Side-chain substitutions in a minibinder against uroporphyrinogen-III synthase

A site built largely from loops, with acidic and basic side chains scattered among small nonpolar patches, requires a binder to replace the water it displaces with well-matched polar partners. Uroporphyrinogen-III synthase from Paracoccaceae posed this problem for a 94-residue minibinder. All structures and effects on binding described here were computed by a predictive model, not measured in the laboratory.

Target sequence: MATQSRMPILLTRPQAQSERFAADLERARPGVAEIMISPLMAPDLVLRDVPAGPFSGVIFSSETGVEAALPFRASLPDLAYCVGDRTAAAAAAAGFRPVPAEGDAESMIRLIRGEAPAGRLIHLHGEDTRGDVAQRLTAAGIETVSVIAYRQVPQAMSAAAEVLLKGQGGVIVPLFSPRTASLFCAAYRAIGGKAPLGVVAMSKAVDANVDLPSVRMRKVALNPDAPSMRRAVVALIDAGPPG

Starting binder: MDFDESEYIKLANYNGDDYGPGEGGTLYYSIKEKEFYVRDMQLNLYPVDEENYDKYDDLEEIAEYLVEHKEEVIEKLESGETVVIDDLKLKFKR

A model of the two together, with the target as the first chain:
């Protein structure tokens, strides 16, 4: 019979990914542990003004682009070309009239070119380094304005996660990429973390990026998939806090 | 040089924020080169290799595995097997 609460699980992936992993873990082992989500990367919505119109349509390549558009809904046209079904559903919920493509940027460009809309389009998208859907459409005779509406930024741990990691109880930390592992380690050090850690890494490369002296248990998932990560997490919970 | 879709097998679309922060994109396999490629939502095309990890931050988890296990993954895909990395399912869609 367990005599103490089990080690909580801290998920640091983006919110949606963390919620999916948490839900699947709860489904597989109900009540196995308390789960805290504190993403280390998040979108920062940066749209401040919509360029002067008129625009015949808006282009969305992500759900986050739709979210960034909400404060400016009245300045945007109803017609929304969307990269795929998930983005189209978000656009519909926001009051746009979505036209979904087949899930990739190339199919979206083909759709727009095939419809040959009159007037100008506006693409609300994330901060990016190269390439431009707007340039491709403009070169094809469909004037399109590119506007950066959000960017992906590192995010500080939540206050609750800081309290958890500054405490004395063990914390299980599943890590899914070398970059996320590095971000976690930097954040843990920056807050002066003290909690003993049970790290579950998706691969050996991920594990190699975890160089904290507080790591007391380490496990690399047998396969780089969600079921193997869940099994490794459960194995650390069942083994109990390190001594 | 223009992207010629007929020279590639489309493996999967991935959504923004599913495997890292970003807008998402499409994972391809080049039949001629026997190489994996990412085409992002801005239409850039990057080979999946160690030198380009920073070009597709939103797929880093998948890309690292593909680099490390390239031959094994290709063999499985060619045999008709679905390869799963995290929760992304890859198969030759024919």
């Amino acid at each position: 019979m367990a005599t103490q609460s089990r080690m909580p699980i801290l998920l640091t992936r983006p919110q949606a990914q963390s919620e999916r992993f948490a839900a699947d873990l709860e489904r597989a082992r109900p009540g196995v542990a308390e789960i805290m989500i504190s993403p280390l990367m998040a979108p920062d919505l940066v749209l401040r003004d919509v360029p002067a119109g008129p625009f015949s349509g808006v282009i969305f390549s992500s759900e986050t682009g739709v979210e960034a558009a909400l404060p400016f809904r009245a300045s945007l046209p109803d017609l929304a070309y969307c990269v795929g079904d998930r983005t189209a559903a978000a656009a519909a919920a926001a009051g746009f009239r979505p036209v979904p493509a087949e899930g990739d940027a190339e199919s979206m460009i083909r759709l727009i070119r095939g419809e040959a809309p009159a007037g100008r389009l506006i693409h609300l998208h994330g901060e990016d380094t190269r390439g431009d859907v707007a340039q491709r459409l403009t070169a094809a005779g469909i004037e399109t304005v590119s506007v950066i509406a959000y960017r992906q930024v590192p995010q500080a741990m939540s206050a609750a996660a800081e309290v958890l990691l500054k405490g004395q109880g063990g914390v299980i930390v599943p890590l899914f990429s070398p970059r996320t592992a590095s971000l976690f380690c930097a954040a843990y050090r920056a807050i002066g973390g003290k909690a003993p850690l049970g790290v579950v890494a998706m691969s050996k490369a991920v594990d190699a990026n975890v160089d904290l002296p507080s790591v007391r248990m380490r496990k690399v998932a047998l396969n780089p998939d969600a079921p193997s990560m869940r099994r490794a997490v459960v194995a650390l919970i069942d083994a109990g806090p390190p001594g | 040089m223009d992207f010629d879709e007929s020279e590639y097998i489309k493996l999967a679309n991935y959504n923004g924020d599913d495997y890292g922060p970003g807008e998402g994109g499409t994972l391809y396999y080049s039949i001629k080169e026997k190489e994996f490629y990412v085409r992002d939502m801005q239409l850039n095309l990057y080979p999946v290799d160690e030198e380009n990890y920073d070009k597709y931050d939103d797929l880093e988890e998948i890309a690292e595995y593909l680099v490390e296990h390239k031959e094994e993954v290709i063999e499985k895909l060619e045999s008709g097997e679905t390869v799963v990395i995290d929760d992304l399912k890859l198969k030759f869609k024919r």

A script chose the substitutions, and each trial was built on and compared with the running best, initially the starting binder. Substituted residues always belong to the binder, and their contact partners to the target.

1. R39Q and Y46R replaced Arg39, a strand residue salt-bridged to target Glu106 but close to Arg136, and Tyr46, which had no stable contact. Predicted binding was essentially unchanged, and neither was kept. Gln39 hydrogen-bonded to Glu106, while Arg46 found no steady partner. Relief of repulsion from Arg136 may have offset the lost salt bridge.

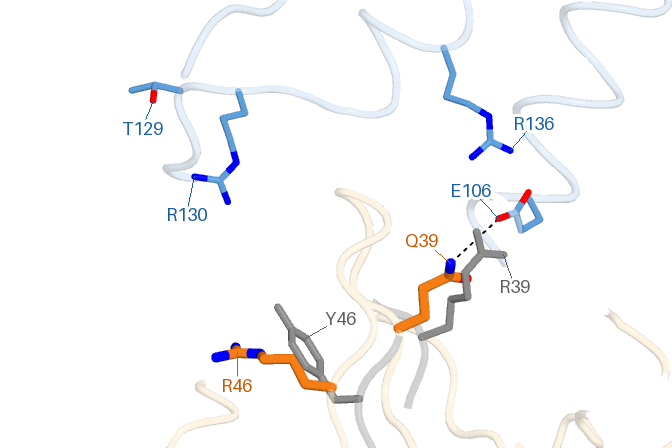
R39Q and Y46R near target Glu106, Thr129, Arg130 and Arg136, with old side chains gray, new ones orange and target residues blue. Only one of the repeated predictions is pictured each time, with dashes for its possible hydrogen bonds; a bond that most other predictions lack is treated as absent in the text.

2. N15G, E23D and D49T altered three loop residues. Asn15 touched target Arg86, and Asp49 had no lasting partner. Glu23 hydrogen-bonded to target Ser61, Tyr150 and the Gly126 backbone, close to acidic Asp128. The calculation showed no clear preference, so the starting binder remained. Asp23 preserved those bonds and added Ser62 and Thr129, but Gly15 lost contact and binder Asp18 lost its salt bridges to Arg20 and Arg86. Gains and losses possibly cancelled.

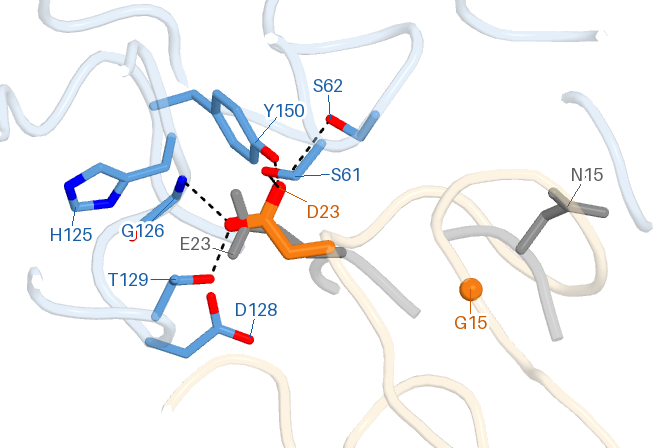
E23D and N15G, with target Ser61, Ser62, Gly126, Thr129 and Tyr150.

3. D17H and D86E changed two loop aspartates. Asp17 hydrogen-bonded to target Gln152, while Asp86 paired with Arg13 and made backbone hydrogen bonds with Pro224 and Ala226. The variant was strongly disfavored by the calculation and discarded. It could not be placed reliably on the target, so contacts offered no explanation.

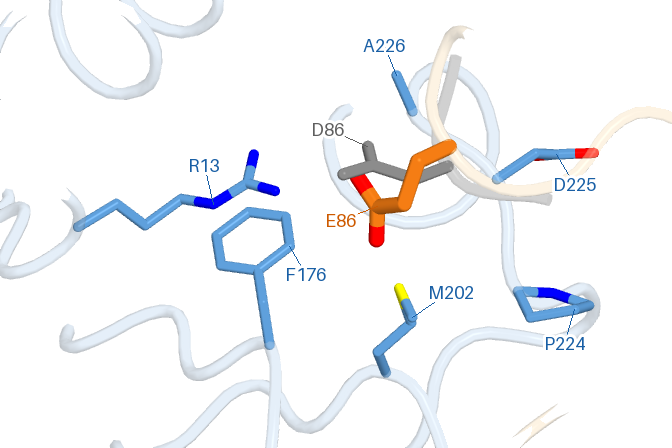
D86E overlaid on the earlier design's pose, near target Arg13, Pro224 and Ala226.

4. Y19N and T26D affected loop residue Tyr19, which grazed target Arg13 and Gln17, and strand residue Thr26, at the edge of Asp104. The pair was predicted to impair binding and was dropped. The resulting arrangement was uncertain, although a new carboxylate near Asp104 could have been repelled.

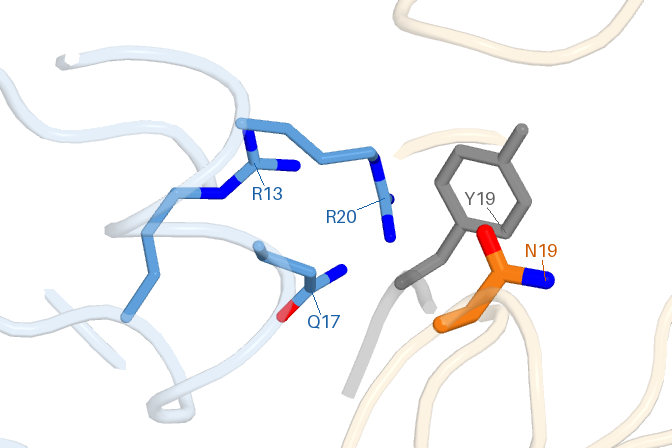
Y19N overlaid on the earlier design's pose, beside target Arg13, Gln17 and Arg20.

5. L43H, V84N and D86I came together. Strand residue Leu43 lay against target Ala105, Ile109, Val133 and Arg136, Val84 brushed Pro224 and Asp225, and Asp86 paired with Arg13. This variant was predicted to bind more weakly and was set aside. No dependable complex emerged. Polar histidine may have suited the largely nonpolar patch poorly, but its effect was not isolated.

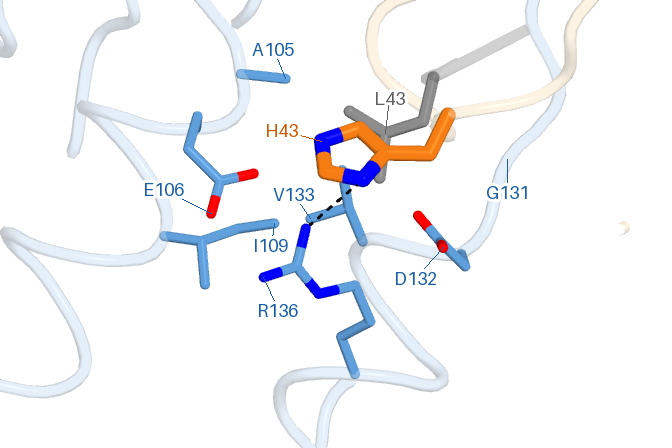
L43H among target Ala105, Ile109, Val133 and Arg136.

6. Q42D and N86 substitution D86N moved a negative charge between loops. Gln42 touched target Gly131 and shared a backbone hydrogen bond with Asp132, while Asp86 was salt-bridged to Arg13. Predicted to bind much more tightly, the variant became the running best. Asp42 hydrogen-bonded to the backbone of Arg130, Gly131 and Asp132. Asn86 gave up the salt bridge, kept its backbone bond to Pro224 and touched Met202. Consecutive backbone NH groups can cradle a carboxylate, which plausibly outweighed the nearby charge of Asp132, although either substitution may have contributed.

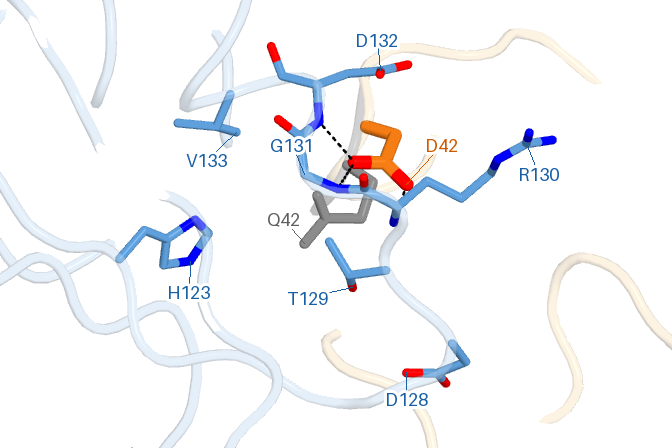
Q42D beside target Thr129, Arg130, Gly131 and Asp132.

7. E23D shortened the acid bonded to target Ser61, Thr129, Tyr150 and Gly126, while D42Q restored glutamine against the Arg130–Asp132 backbone. The combination was expected to reduce affinity greatly and was not retained. Asp23 kept its hydrogen-bond partners, whereas Gln42 merely rested against Gly131 and Asp132. The lost bonds at position 42 were therefore the likelier cause.

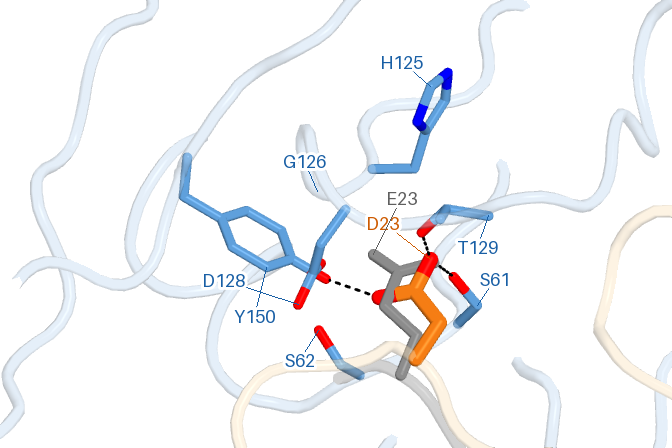
E23D with target Ser61, Gly126, Thr129 and Tyr150.

8. E23K and D42K reversed the charges facing the target's Ser61 pocket and Arg130–Asp132 loop. The result was far inferior by the score, and both acids stayed. The model settled on no clear binding geometry. Lysine cannot accept hydrogen bonds through its charged side chain, so it probably suited neither site.

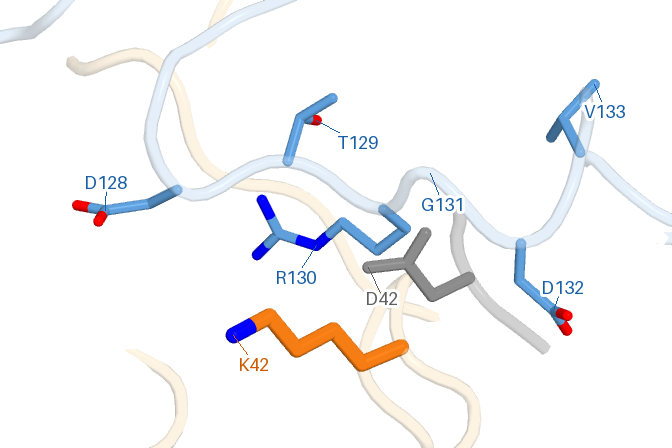
D42K near target Arg130, Gly131 and Asp132.

9. R39L and D42M put nonpolar side chains in place of Arg39, paired with target Glu106, and Asp42, bonded to the Arg130–Asp132 backbone. The calculation heavily disfavored the pair, which was abandoned. The binder's position was unresolved, but neither side chain could have reproduced those polar interactions, a likely source of the penalty.

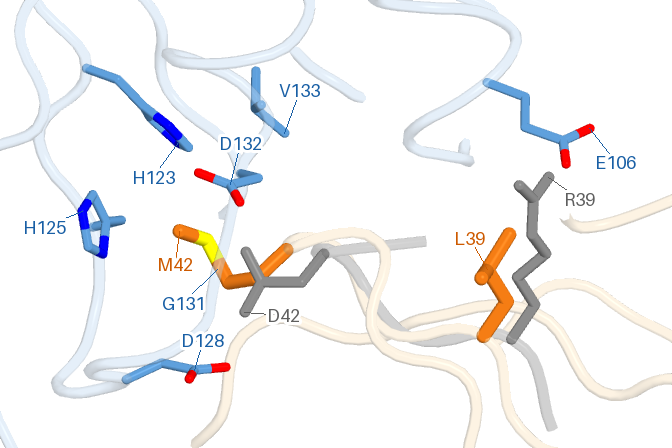
D42M and R39L, with target Glu106, Gly131 and Asp132.

10. D42N and N86D exchanged the acid at the target's Arg130–Asp132 loop and the amide beside Met202. Much weaker binding was predicted, leaving the running best unchanged. Asp86 regained the Arg13 salt bridge, but Asn42 hydrogen-bonded only to the Arg130 backbone. Because asparagine closely matches aspartate in size, this suggested that the loop favored the carboxylate itself.

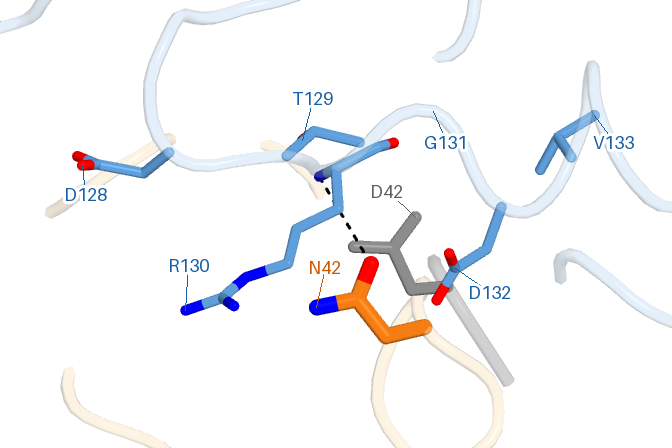
D42N beside target Arg130, Gly131 and Asp132.

11. Y65W and I85F enlarged a helix residue and a strand residue that both leaned on target Pro224. They were predicted to impair binding severely and were not adopted. Crowding around the proline was conceivable, but the modelled complex was too uncertain to show it.

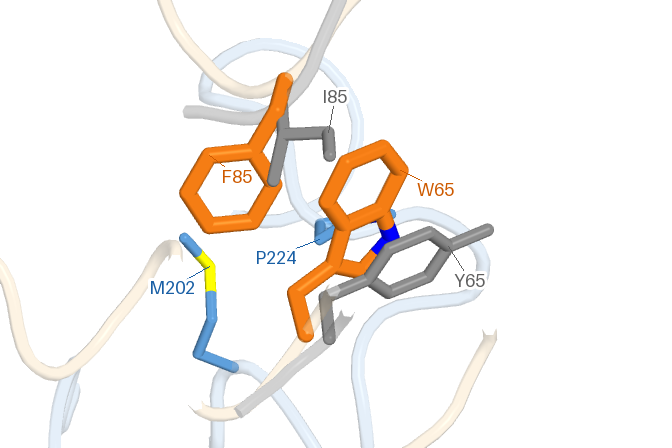
Y65W and I85F overlaid on the earlier design's pose, with target Met202 and Pro224.

12. M1Q, E23A and E61Q altered Met1, which lacked a steady partner, Glu23 in the target's Ser61 pocket, and helical Glu61, which paired with Arg13 and touched Phe176, Ser177 and Met202. Expected affinity fell sharply, and the variant was discarded. No trustworthy placement was obtained. Alanine's inability to make the pocket's hydrogen bonds was a plausible, unisolated cause.

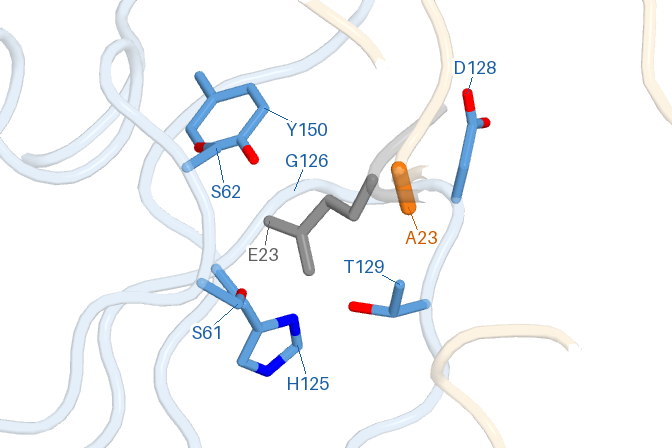
E23A among target Ser61, His125, Thr129 and Tyr150.

13. E23D, E64V and H69N combined a shorter acid in the target's Ser61 pocket with two helix changes. Glu64 touched target Pro178 and hydrogen-bonded to Ser203, while His69 made no persistent contact. The set was favored by the calculation and became the running best. Asp23 preserved the pocket's hydrogen bonds, Val64 lay against Pro178, and Asn69 remained unengaged. Binder Asp17 gained hydrogen bonds to target Gln17 and Thr64. Valine may have matched the nonpolar proline ring better, but no single substitution could be credited.

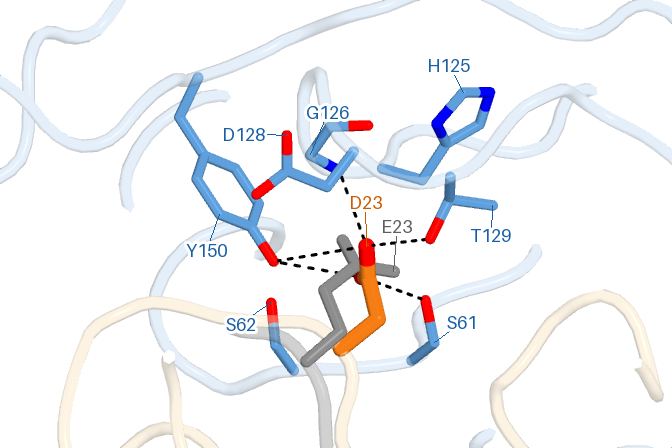
E23D with target Ser61, His125, Gly126, Thr129 and Tyr150.

14. M41S, D42R and N86K changed three loop residues. Met41 touched target Ser61, Ala105, Thr129 and Val133, Asp42 held the Arg130–Asp132 backbone, and Asn86 met Met202 and Pro224. The variant was far inferior by the score and went no further. Its orientation was doubtful, though losing both the carboxylate and methionine's nonpolar bulk may have contributed.

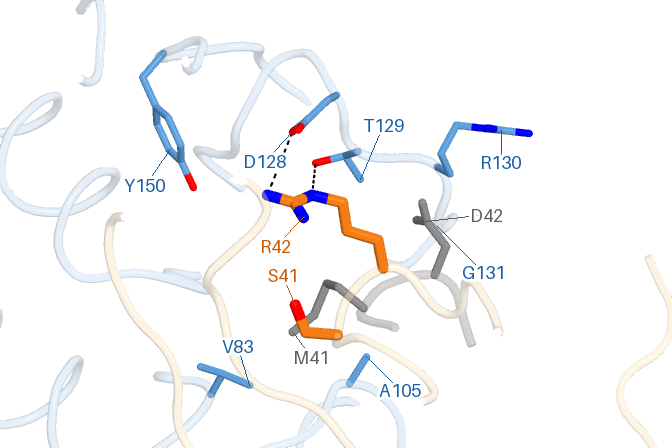
D42R and M41S near target Val83, Ala105, Thr129 and Arg130.

15. K10D reversed the charge of a strand lysine paired with target Asp104, and Y19L replaced a tyrosine that skimmed Gln17. A large loss of affinity was predicted, so neither was carried forward. Asp10 had no stable contact, Leu19 still skimmed Gln17, and binder Gly22 lost a backbone hydrogen bond to target Tyr150. Replacing an ion pair with like charges seemed the likeliest reason.

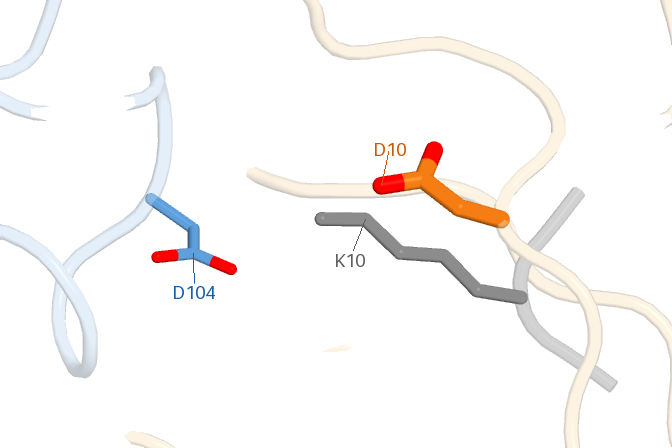
K10D and target Asp104.

16. D57S and E61S removed two acids. Loop residue Asp57 paired with target Arg179 but lay near Asp128, and Glu61 paired with Arg13 while touching Phe176 and Ser177. The substitutions were predicted to improve binding and entered the running best. Binder Ser57 only grazed Arg179, binder Ser61 touched Ser177, and binder Asp87 now formed a salt bridge with Arg13. This handover, with less repulsion from Asp128, may explain why the original ion pairs were dispensable.

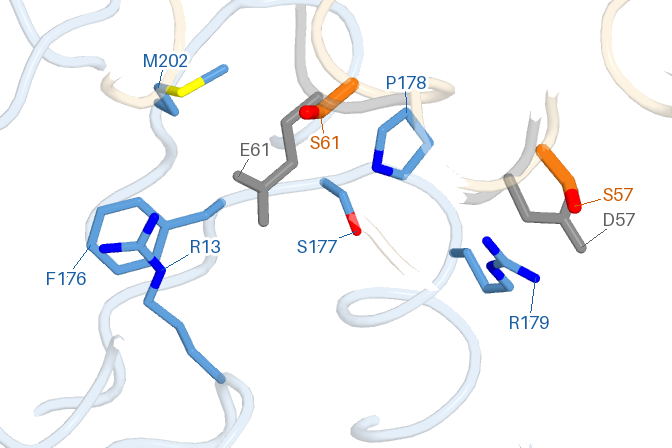
E61S and D57S with target Arg13, Phe176, Ser177 and Arg179.

17. N13A, G22V and E60I altered a strand, a loop and the helix. Asn13 hydrogen-bonded to the target's Glu102 backbone and touched Gly103, Gly22 lightly contacted Asp128 and Tyr150, and Glu60 lay against Pro178 and bonded to the Arg179 backbone. The calculation strongly disfavored the variant, and the running best stood. Without a reliable complex, lost hydrogen bonds could not be distinguished from possible loop strain at Val22.

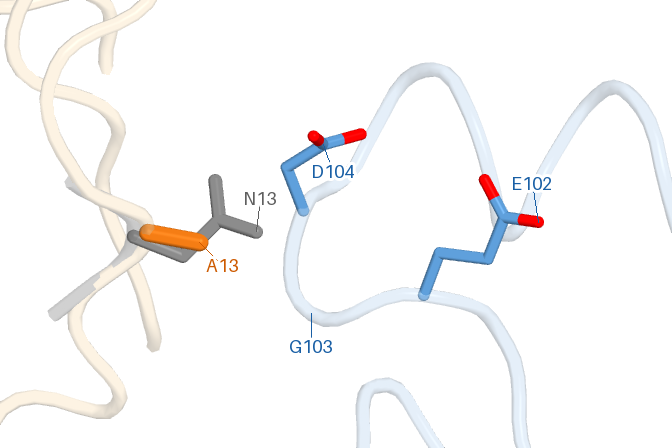
N13A beside target Glu102, Gly103 and Asp104.

The best design overall came from trial 16 and carried E23D, Q42D, D57S, E61S, E64V, H69N and D86N. It was predicted to bind much more tightly than the starting binder, with a confidently modelled interface.

Final binder: MDFDESEYIKLANYNGDDYGPGDGGTLYYSIKEKEFYVRDMDLNLYPVDEENYDKYSDLESIAVYLVENKEEVIEKLESGETVVINDLKLKFKR

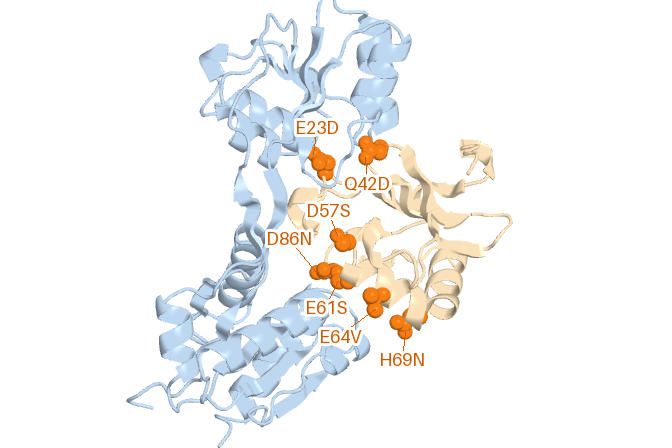
The final complex, with the target pale blue, the binder pale orange and side chains that differ from the start as orange spheres.

The predictions most clearly favored aspartate at binder position 42, facing the target's Arg130–Asp132 backbone. Every variant that replaced it fared far worse, although each carried another substitution. They also favored an acid at position 23, either aspartate or glutamate, among the hydroxyls of target Ser61, Thr129 and Tyr150. Lysine at 10 complemented target Asp104, and either arginine or glutamine at 39 engaged Glu106.

Around these polar anchors, the preferred design placed Met41 and Leu43 against target Ala105, Val64 against Pro178, and Tyr65 and Ile85 against Pro224. It had neutral polar residues at 57, 61 and 86, leaving binder Asp87 to pair with target Arg13 and binder Asp18 with Arg20 and Arg86. On the evidence of combined substitutions, the predictions argued against positive charge at 23 or 42, an acid at 10, polar replacements at 41 or 43, and larger aromatics at 65 and 85.